# Side-chain replacements in a minibinder against a mechanosensitive channel protein

A surface that mixes arginines and lysines with aromatic and aliphatic groups poses a chemical problem: covering its nonpolar parts also takes water away from nearby charges. The site considered here, formed largely by strands and loops, belongs to an MscS domain-containing mechanosensitive ion channel protein from a Rickettsiales bacterium.

Target sequence: MNKKLQKILEDIYKMNGADIQSVVDAVKMRRNQLHLQDAQSFRVGDTVFFRGRRNTLCEAKVEKIKIKNVLVRTLDGTRWNVPGSHLSTEAVNA

Starting 93-residue minibinder: PSIFDIYEILAKKFESLDEDEPDEKFFLFLILLIIAEMMKEMIENEIKKNPSKKSIKRYKKNKKRRDKYDKDLDKLFIKNFKVNEDEEDDDDQ

Predicted complex (target, then binder):
């Protein structure tokens, strides 16, 4: 974990419930900005990346494109519904 | 509030989110993962800084809590995002 993230989390633990909600809203807003920057048209067969269990980088192939979710299959053969807004074609952006 | 309290609050929020809010559920899951990783670092650093009988007892208690959270997060990810092979993937959002 990088030191920047650790400091942010330390500050969050000192917050009251209203402050926590404000942080949740701000993170949601920033994520929406990143989705707009990474707005991509996915196609079946594309290689995509997302953060999964244990915060690990997961590589997957697109199998089906839905309205909000994309059905993907990771290299181990498991299928996942991942919101398109959390997918990237670049591993560093996942 | 402790880092464990923050985790519990956000985990309850995650469980209360509707399945038609997949962006927010996935996002909150990632936040829970980050908090759990930070717990691990804080617990390990605390015992290194002050190894006493009290700190060892607190380490064991906190490690048990964090290990439970790791298992819970694995289950939550599978429950909410995995699609079984024999399952028709309904046209959701």
């Amino acid at each position: 974990m990088n030191k920047k993230l650790q400091k942010i989390l330390e500050d969050i633990y000192k917050m009251n419930g209203a402050d926590i909600q404000s942080v949740v809203d701000a993170v949601k807003m920033r994520r929406n900005q990143l989705h707009l920057q990474d707005a991509q048209s996915f196609r079946v067969g594309d290689t995509v990346f997302f953060r999964g269990r244990r915060n690990t980088l997961c590589e997957a192939k697109v199998e089906k494109i839905k309205i909000k979710n994309v059905l993907v299959r990771t290299l181990d053969g498991t299928r996942w519904n991942v919101p398109g807004s959390h997918l990237s074609t670049e591993a560093v952006n996942a | 509030p402790s880092i464990f309290d923050i985790y519990e609050i956000l985990a309850k929020k995650f469980e209360s989110l509707d399945e038609d809010e997949p962006d927010e559920k996935f996002f909150l899951f990632l936040i829970l993962l980050i908090i759990a990783e930070m717990m691990k670092e804080m617990i390990e650093n605390e015992i290194k800084k002050n190894p006493s009988k009290k700190s060892i007892k607190r380490y064991k208690k906190n490690k048990k809590r964090r290990d439970k959270y790791d298992k819970d997060l694995d289950k939550l990810f599978i429950k909410n995002f995995k699609v079984n092979e024999d399952e028709e993937d309904d046209d959701d959002q």

All structures and binding effects were computed, and would need confirming by experiment. Each trial was built on and compared with the running best, initially the starting design. Residues belong to the binder unless assigned to the target.

## Asn45→Phe/Glu87→Lys

Asn45→Phe/Glu87→Lys left the ranking essentially unchanged and was not retained. Asn45 had only grazed target Gln6, and phenylalanine found no lasting partner. Loop residue 87 gave up a backbone hydrogen bond to target Arg79, suggesting that this bond mattered little.

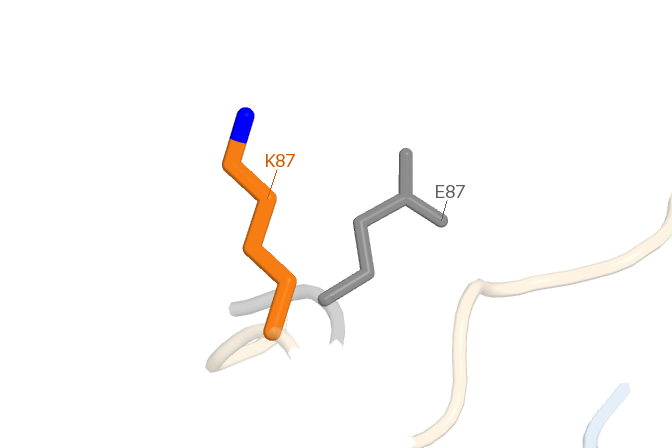
Glu87→Lys, with no target residue near enough to draw; close-ups show old side chains in gray, new ones in orange and target residues in blue. The close-ups each come from a single predicted structure, whose polar contacts are dashed; the discussion ignores those that don't recur across predictions.

## Leu33→Phe/Asp74→Lys

Leu33→Phe/Asp74→Lys was predicted to be very harmful, and no reliable complex emerged. Leu33, in helix 2, had rested against target Arg54 and Asn55, while Asp74, in helix 3, had formed a salt bridge with that arginine. Charge repulsion from lysine or crowding by phenylalanine could have been responsible.

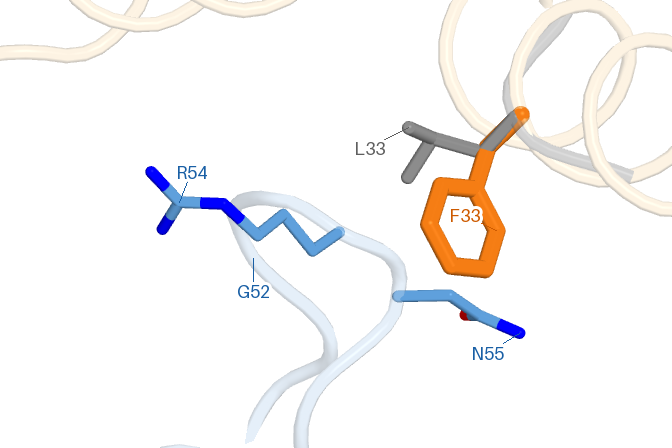
Leu33→Phe, overlaid on the earlier pose, beside target Gly52, Arg54 and Asn55.

## Ile34→Leu/Met38→Asp

Ile34→Leu/Met38→Asp ranked about level with the running best and was set aside. Both helix 2 positions left target Leu9 as the pose shifted: Leu34 met target Ala26, and Asp38 hydrogen-bonded to target Ser22. Helix 1 gained contacts, perhaps offsetting the lost salt bridge between Glu24 and target Lys28.

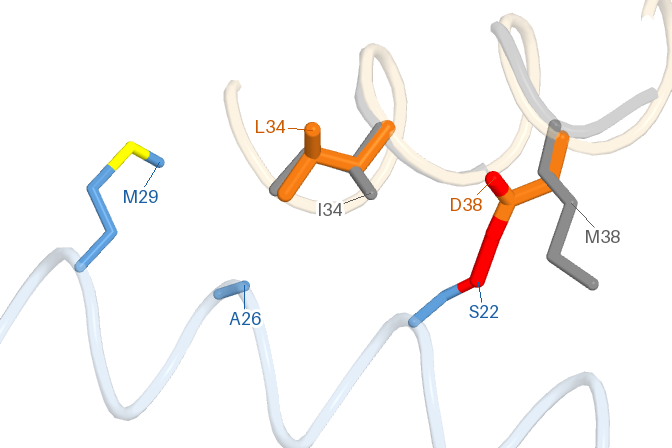
Ile34→Leu/Met38→Asp near target Ser22, Ala26 and Met29, with the old binder overlaid on the new pose.

## Phe81→Ile/Asn84→Asp

With Phe81→Ile/Asn84→Asp, the design ranked far worse and could not be placed with confidence. Phe81 had paired backbone to backbone with target Asn81, and Asn84 had made a backbone hydrogen bond to target Arg79. Such bonds need no particular side chain, so the contacts did not explain the loss.

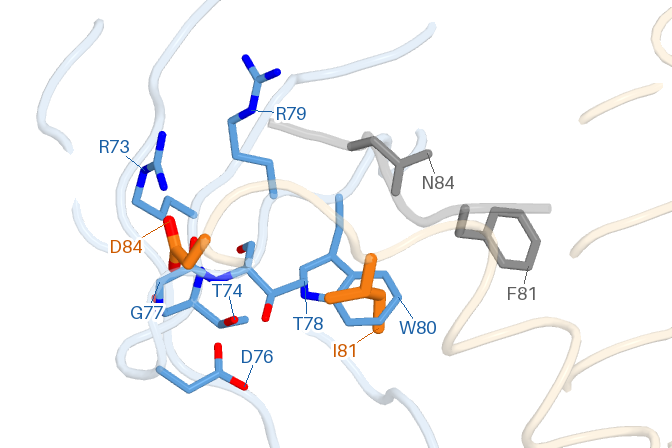
Phe81→Ile/Asn84→Asp, overlaid on the earlier pose, near target Thr78, Arg79 and Trp80.

## Phe27→Pro/Glu87→Asn

Phe27→Pro/Glu87→Asn also ranked far worse, leaving the binding mode uncertain. Phe27 had lain against target Val27, Lys28, Arg31 and His86. Proline lacks an amide hydrogen and may have distorted helix 2, a likelier cause than the change at 87, where lysine had been tolerated.

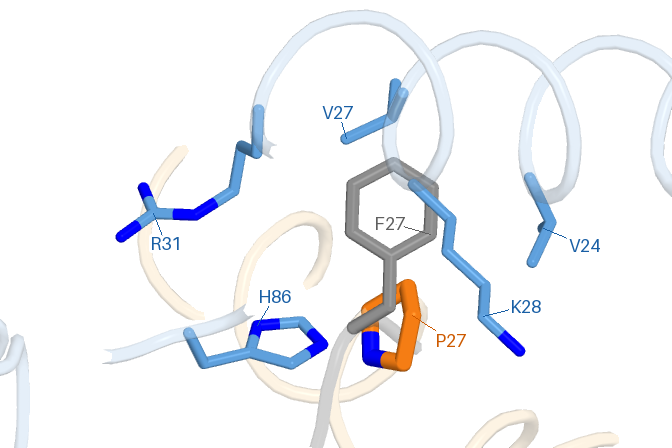
Phe27→Pro among target Val27, Lys28, Arg31 and His86.

## Glu37→Gln/Asp92→Val

A strongly harmful effect was predicted for Glu37→Gln/Asp92→Val, with no dependable pose. Glu37 had lacked a persistent partner, and Asp92, in the tail, had only brushed target Lys66, Ile67 and Asn69. These sparse contacts offered no explanation, although removing two negative charges may have weakened long-range attraction to the basic site.

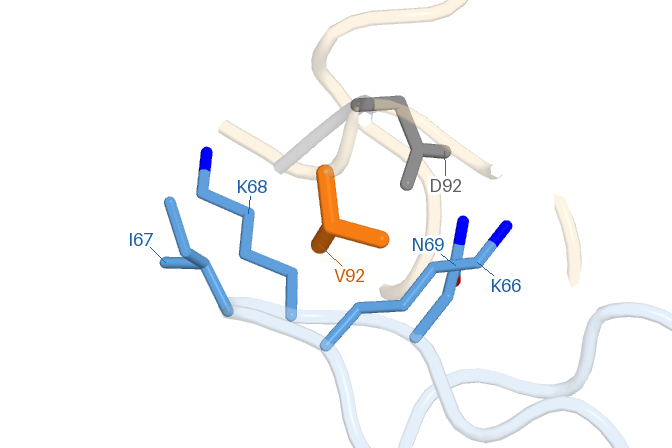
Asp92→Val, overlaid on the earlier pose, near target Lys66, Ile67, Lys68 and Asn69.

## Leu10→Tyr/Leu33→Asn

Leu10→Tyr/Leu33→Asn ranked far better and became the running best. Where Leu33 had offered only nonpolar contact, asparagine lay along target Arg53 and hydrogen-bonded to it and to the backbone of target Arg54. Phe29, Glu37 and Asp70 also engaged these arginines. In helix 1, Tyr10 touched target Ile20 more lightly than leucine had. The polar network around position 33 was therefore the more plausible source of the gain, though neither replacement was tested alone.

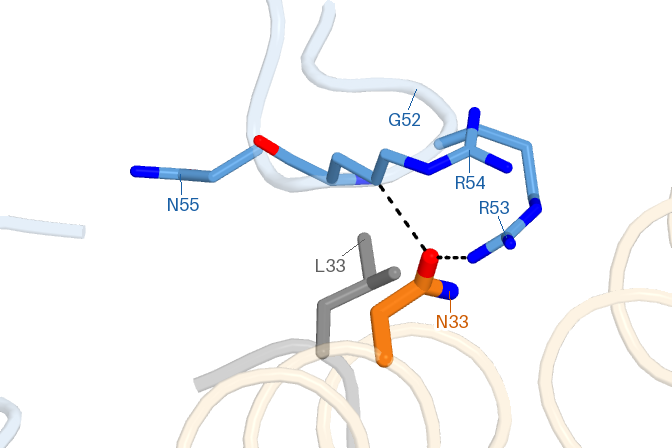
Leu33→Asn beside target Gly52, Arg53, Arg54 and Asn55.

## Leu30→Lys/Phe77→Met

Leu30→Lys/Phe77→Met was predicted to be severely harmful and gave no trustworthy placement. Leu30 had contacted target Arg51, which could repel a lysine. Phe77 had lain against target Arg53 and Trp80, whose flat groups may suit an aromatic ring better than flexible methionine. The two effects could not be separated.

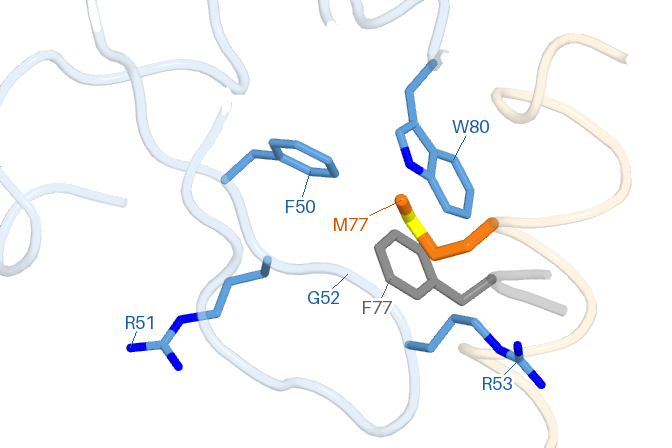
Phe77→Met near target Gly52, Arg53 and Trp80.

## Asp23→Glu/Asn33→Asp

Asp23→Glu/Asn33→Asp was predicted to be helpful, and both replacements were carried forward in the new running best. Asp33 kept the hydrogen bond to the backbone of target Arg54 and now formed a salt bridge with target Arg53, adding charge complementarity at almost the same size. The longer Glu23, early in helix 2, traded a hydrogen bond to target Ser85 for contact with target Lys68, keeping its backbone hydrogen bond to target His86. Either could have contributed.

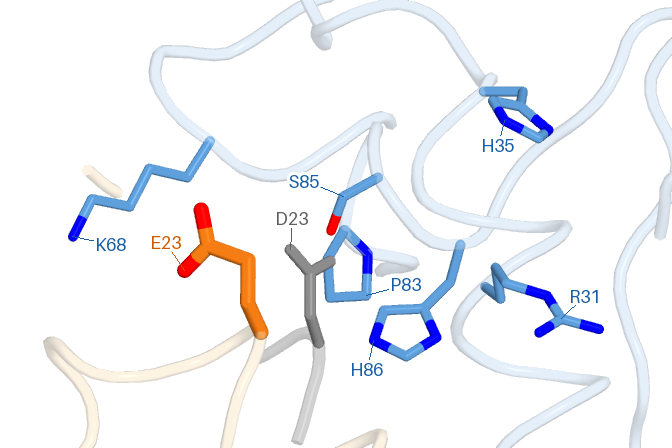
Asp23→Glu near target Lys68, Ser85 and His86.

## Tyr10→Leu/Phe26→Met

Tyr10→Leu/Phe26→Met was predicted to be harmless but brought no gain, so the running best stood. Methionine preserved the contacts of Phe26 with target Val82, Pro83 and His86, suggesting that this patch did not require a ring. Tyr10 had by then lost steady contact, and leucine merely skimmed target Val24, consistent with a minor role for position 10.

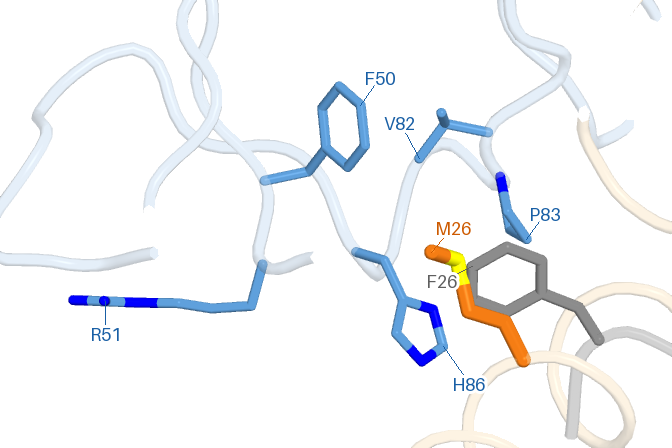
Phe26→Met against target Val82, Pro83 and His86.

## Phe26→Ile/Lys82→His

The Phe26→Ile/Lys82→His variant ranked worse. Shorter, β-branched isoleucine still reached target Pro83 and His86 but missed Val82, and Glu23 lost its backbone hydrogen bond. In the loop, His82 kept the lysine's contact with target Trp80 but not Thr78. Poorer coverage at either position may have outweighed the new contacts that Phe81 and Val83 made with that tryptophan.

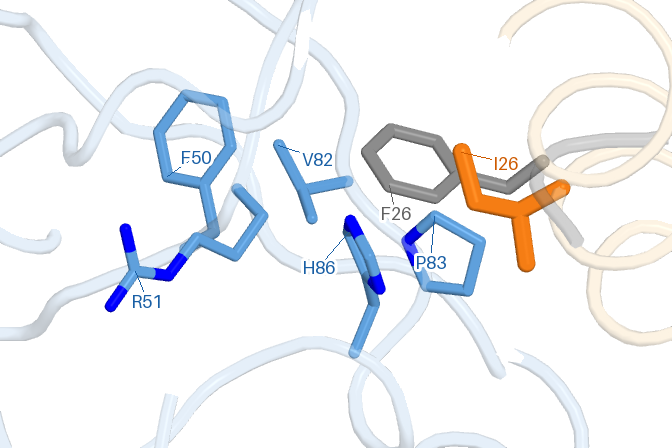
Phe26→Ile near target Val82, Pro83 and His86.

## Glu23→Trp/Phe26→Ser

Glu23→Trp/Phe26→Ser ranked far below the running best. Tryptophan lay against target Arg31 and His35, leaving target Lys68 and His86, and Asp20 also lost its bond to that lysine. Ser26 hydrogen-bonded to target His86 but no longer covered target Val82 and Pro83. The new interactions probably could not repay the lost charge and nonpolar burial.

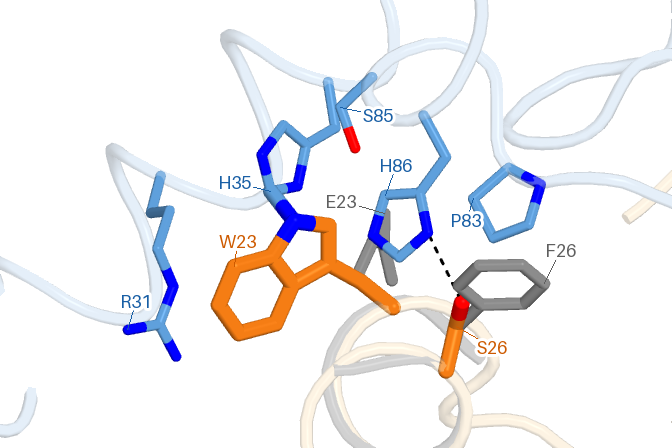
Glu23→Trp/Phe26→Ser near target Arg31, His35, Pro83 and His86, with the old binder overlaid on the new pose.

## Phe27→Leu/Asp74→Asn

No appreciable change in rank followed Phe27→Leu/Asp74→Asn, and it was not kept. Leu27 met target His86 more fully than phenylalanine had. Asn74 exchanged salt bridges with target Arg53 and Arg54 for a hydrogen bond to the former, and binder Arg66 approached the like charge of the latter. Neighboring carboxylates may have cushioned the loss, or the leucine may have offset it.

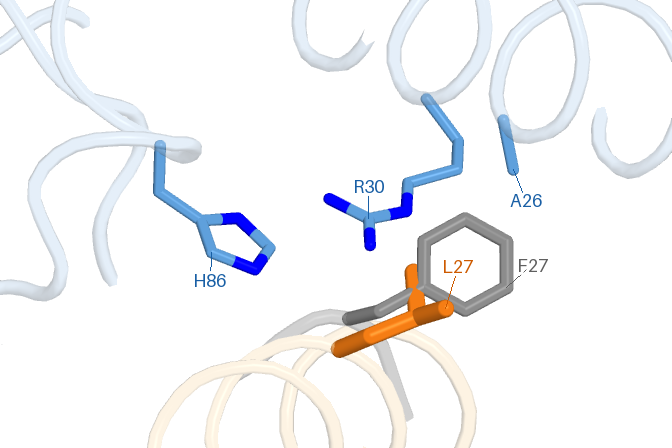
Phe27→Leu near target Ala26, Arg30 and His86.

## Glu23→Lys/Asp70→Asn

Glu23→Lys/Asp70→Asn was predicted to be harmful. Lys23 kept its backbone hydrogen bond to target His86 but left target Lys68 for Gln33 and Ser85. In helix 3, Asn70 hydrogen-bonded to target Arg53 but lost the aspartate's salt bridges to both Arg53 and Arg54. Each replacement made the binder less negative, which probably suited this site poorly.

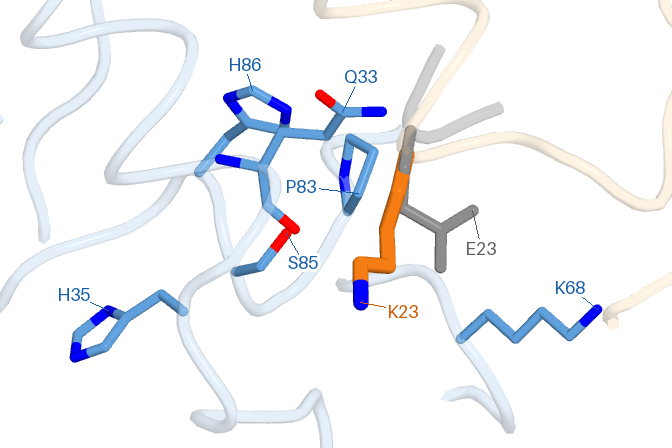
Glu23→Lys near target Gln33, Lys68, Ser85 and His86.

## Leu17→Asn/Leu73→Phe

After Leu17→Asn/Leu73→Phe, the design ranked worse. Loop position 17 had no sustained target contact in either form. Phe73, in helix 3, pressed more closely against target Arg53 than leucine had, while Asp70 lost its backbone hydrogen bond to that residue. The ring may have disturbed the polar network, although an effect of Asn17 on folding remained possible.

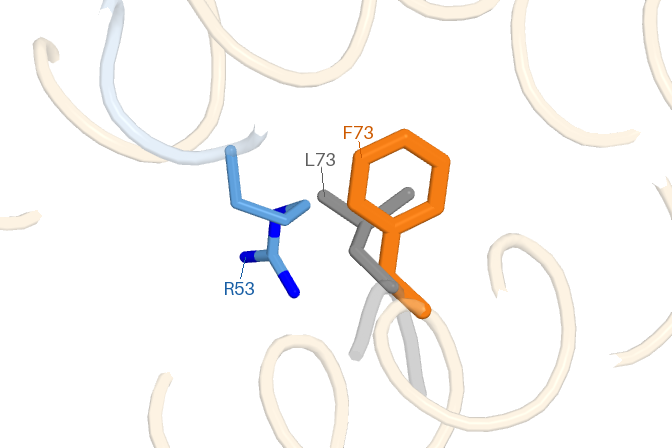
Leu73→Phe beside target Arg53.

## Phe26→Tyr/Phe81→Val

The prediction for Phe26→Tyr/Phe81→Val was a harmful effect. Tyr26 gained a hydrogen bond to the backbone of target Arg51 but lost contact with target Val82. Val81 retained its backbone pairing and touched target Trp80, while Gln93 lost a backbone bond to target Lys68. The hydroxyl may have displaced the ring, but valine could also have been responsible.

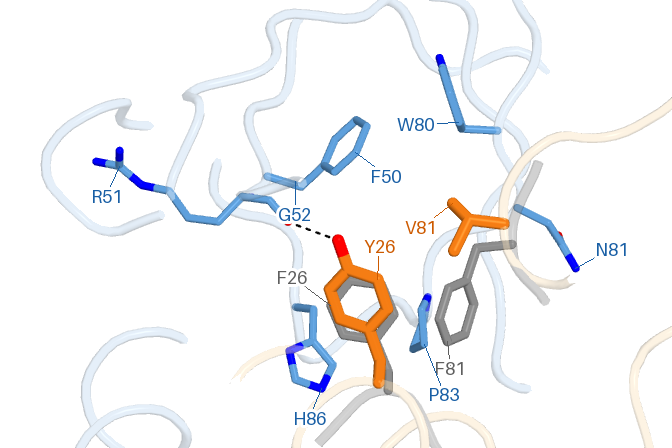
Phe26→Tyr/Phe81→Val near target Arg51, Trp80, Asn81, Pro83 and His86.

## The resulting design

The overall best carried Leu10→Tyr/Asp23→Glu/Leu33→Asp. It ranked far better than the start, and its interface was predicted with confidence.

Final sequence: PSIFDIYEIYAKKFESLDEDEPEEKFFLFLILDIIAEMMKEMIENEIKKNPSKKSIKRYKKNKKRRDKYDKDLDKLFIKNFKVNEDEEDDDDQ

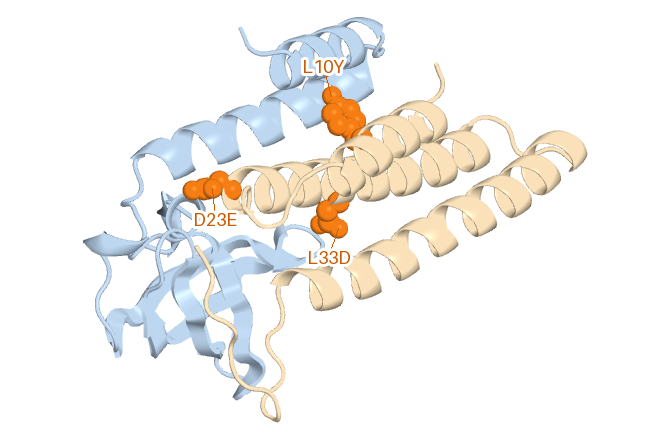
The final complex, with the target pale blue, the binder pale orange and side chains that differ from the start as orange spheres.

## What the predictions favored

The predictions favored small polar or acidic side chains around target Arg53 and Arg54: aspartate at 33, supported by Asp70 and Asp74, although asparagine was tolerated at 74. Phe29 and Phe77 lay against the first arginine, with Phe77 also meeting target Trp80. Position 26 appeared to need a nonpolar side chain, phenylalanine or methionine, that reached target Val82 as well as Pro83 and His86. Position 23 suited an acid near target Lys68.

Residues 81–84 supplied backbone hydrogen bonds to the target strand bearing Arg79 and Asn81, while Glu85 paired with target Arg73 and Arg79, and Asp89 with target Lys66.

Because replacements came in pairs, the features to avoid remained inferences: lysine at 23, 30 or 74, extra bulk at 23, 33 or 73, proline within helix 2, β-branching at 81, and loss of Phe77 or of several acidic groups together.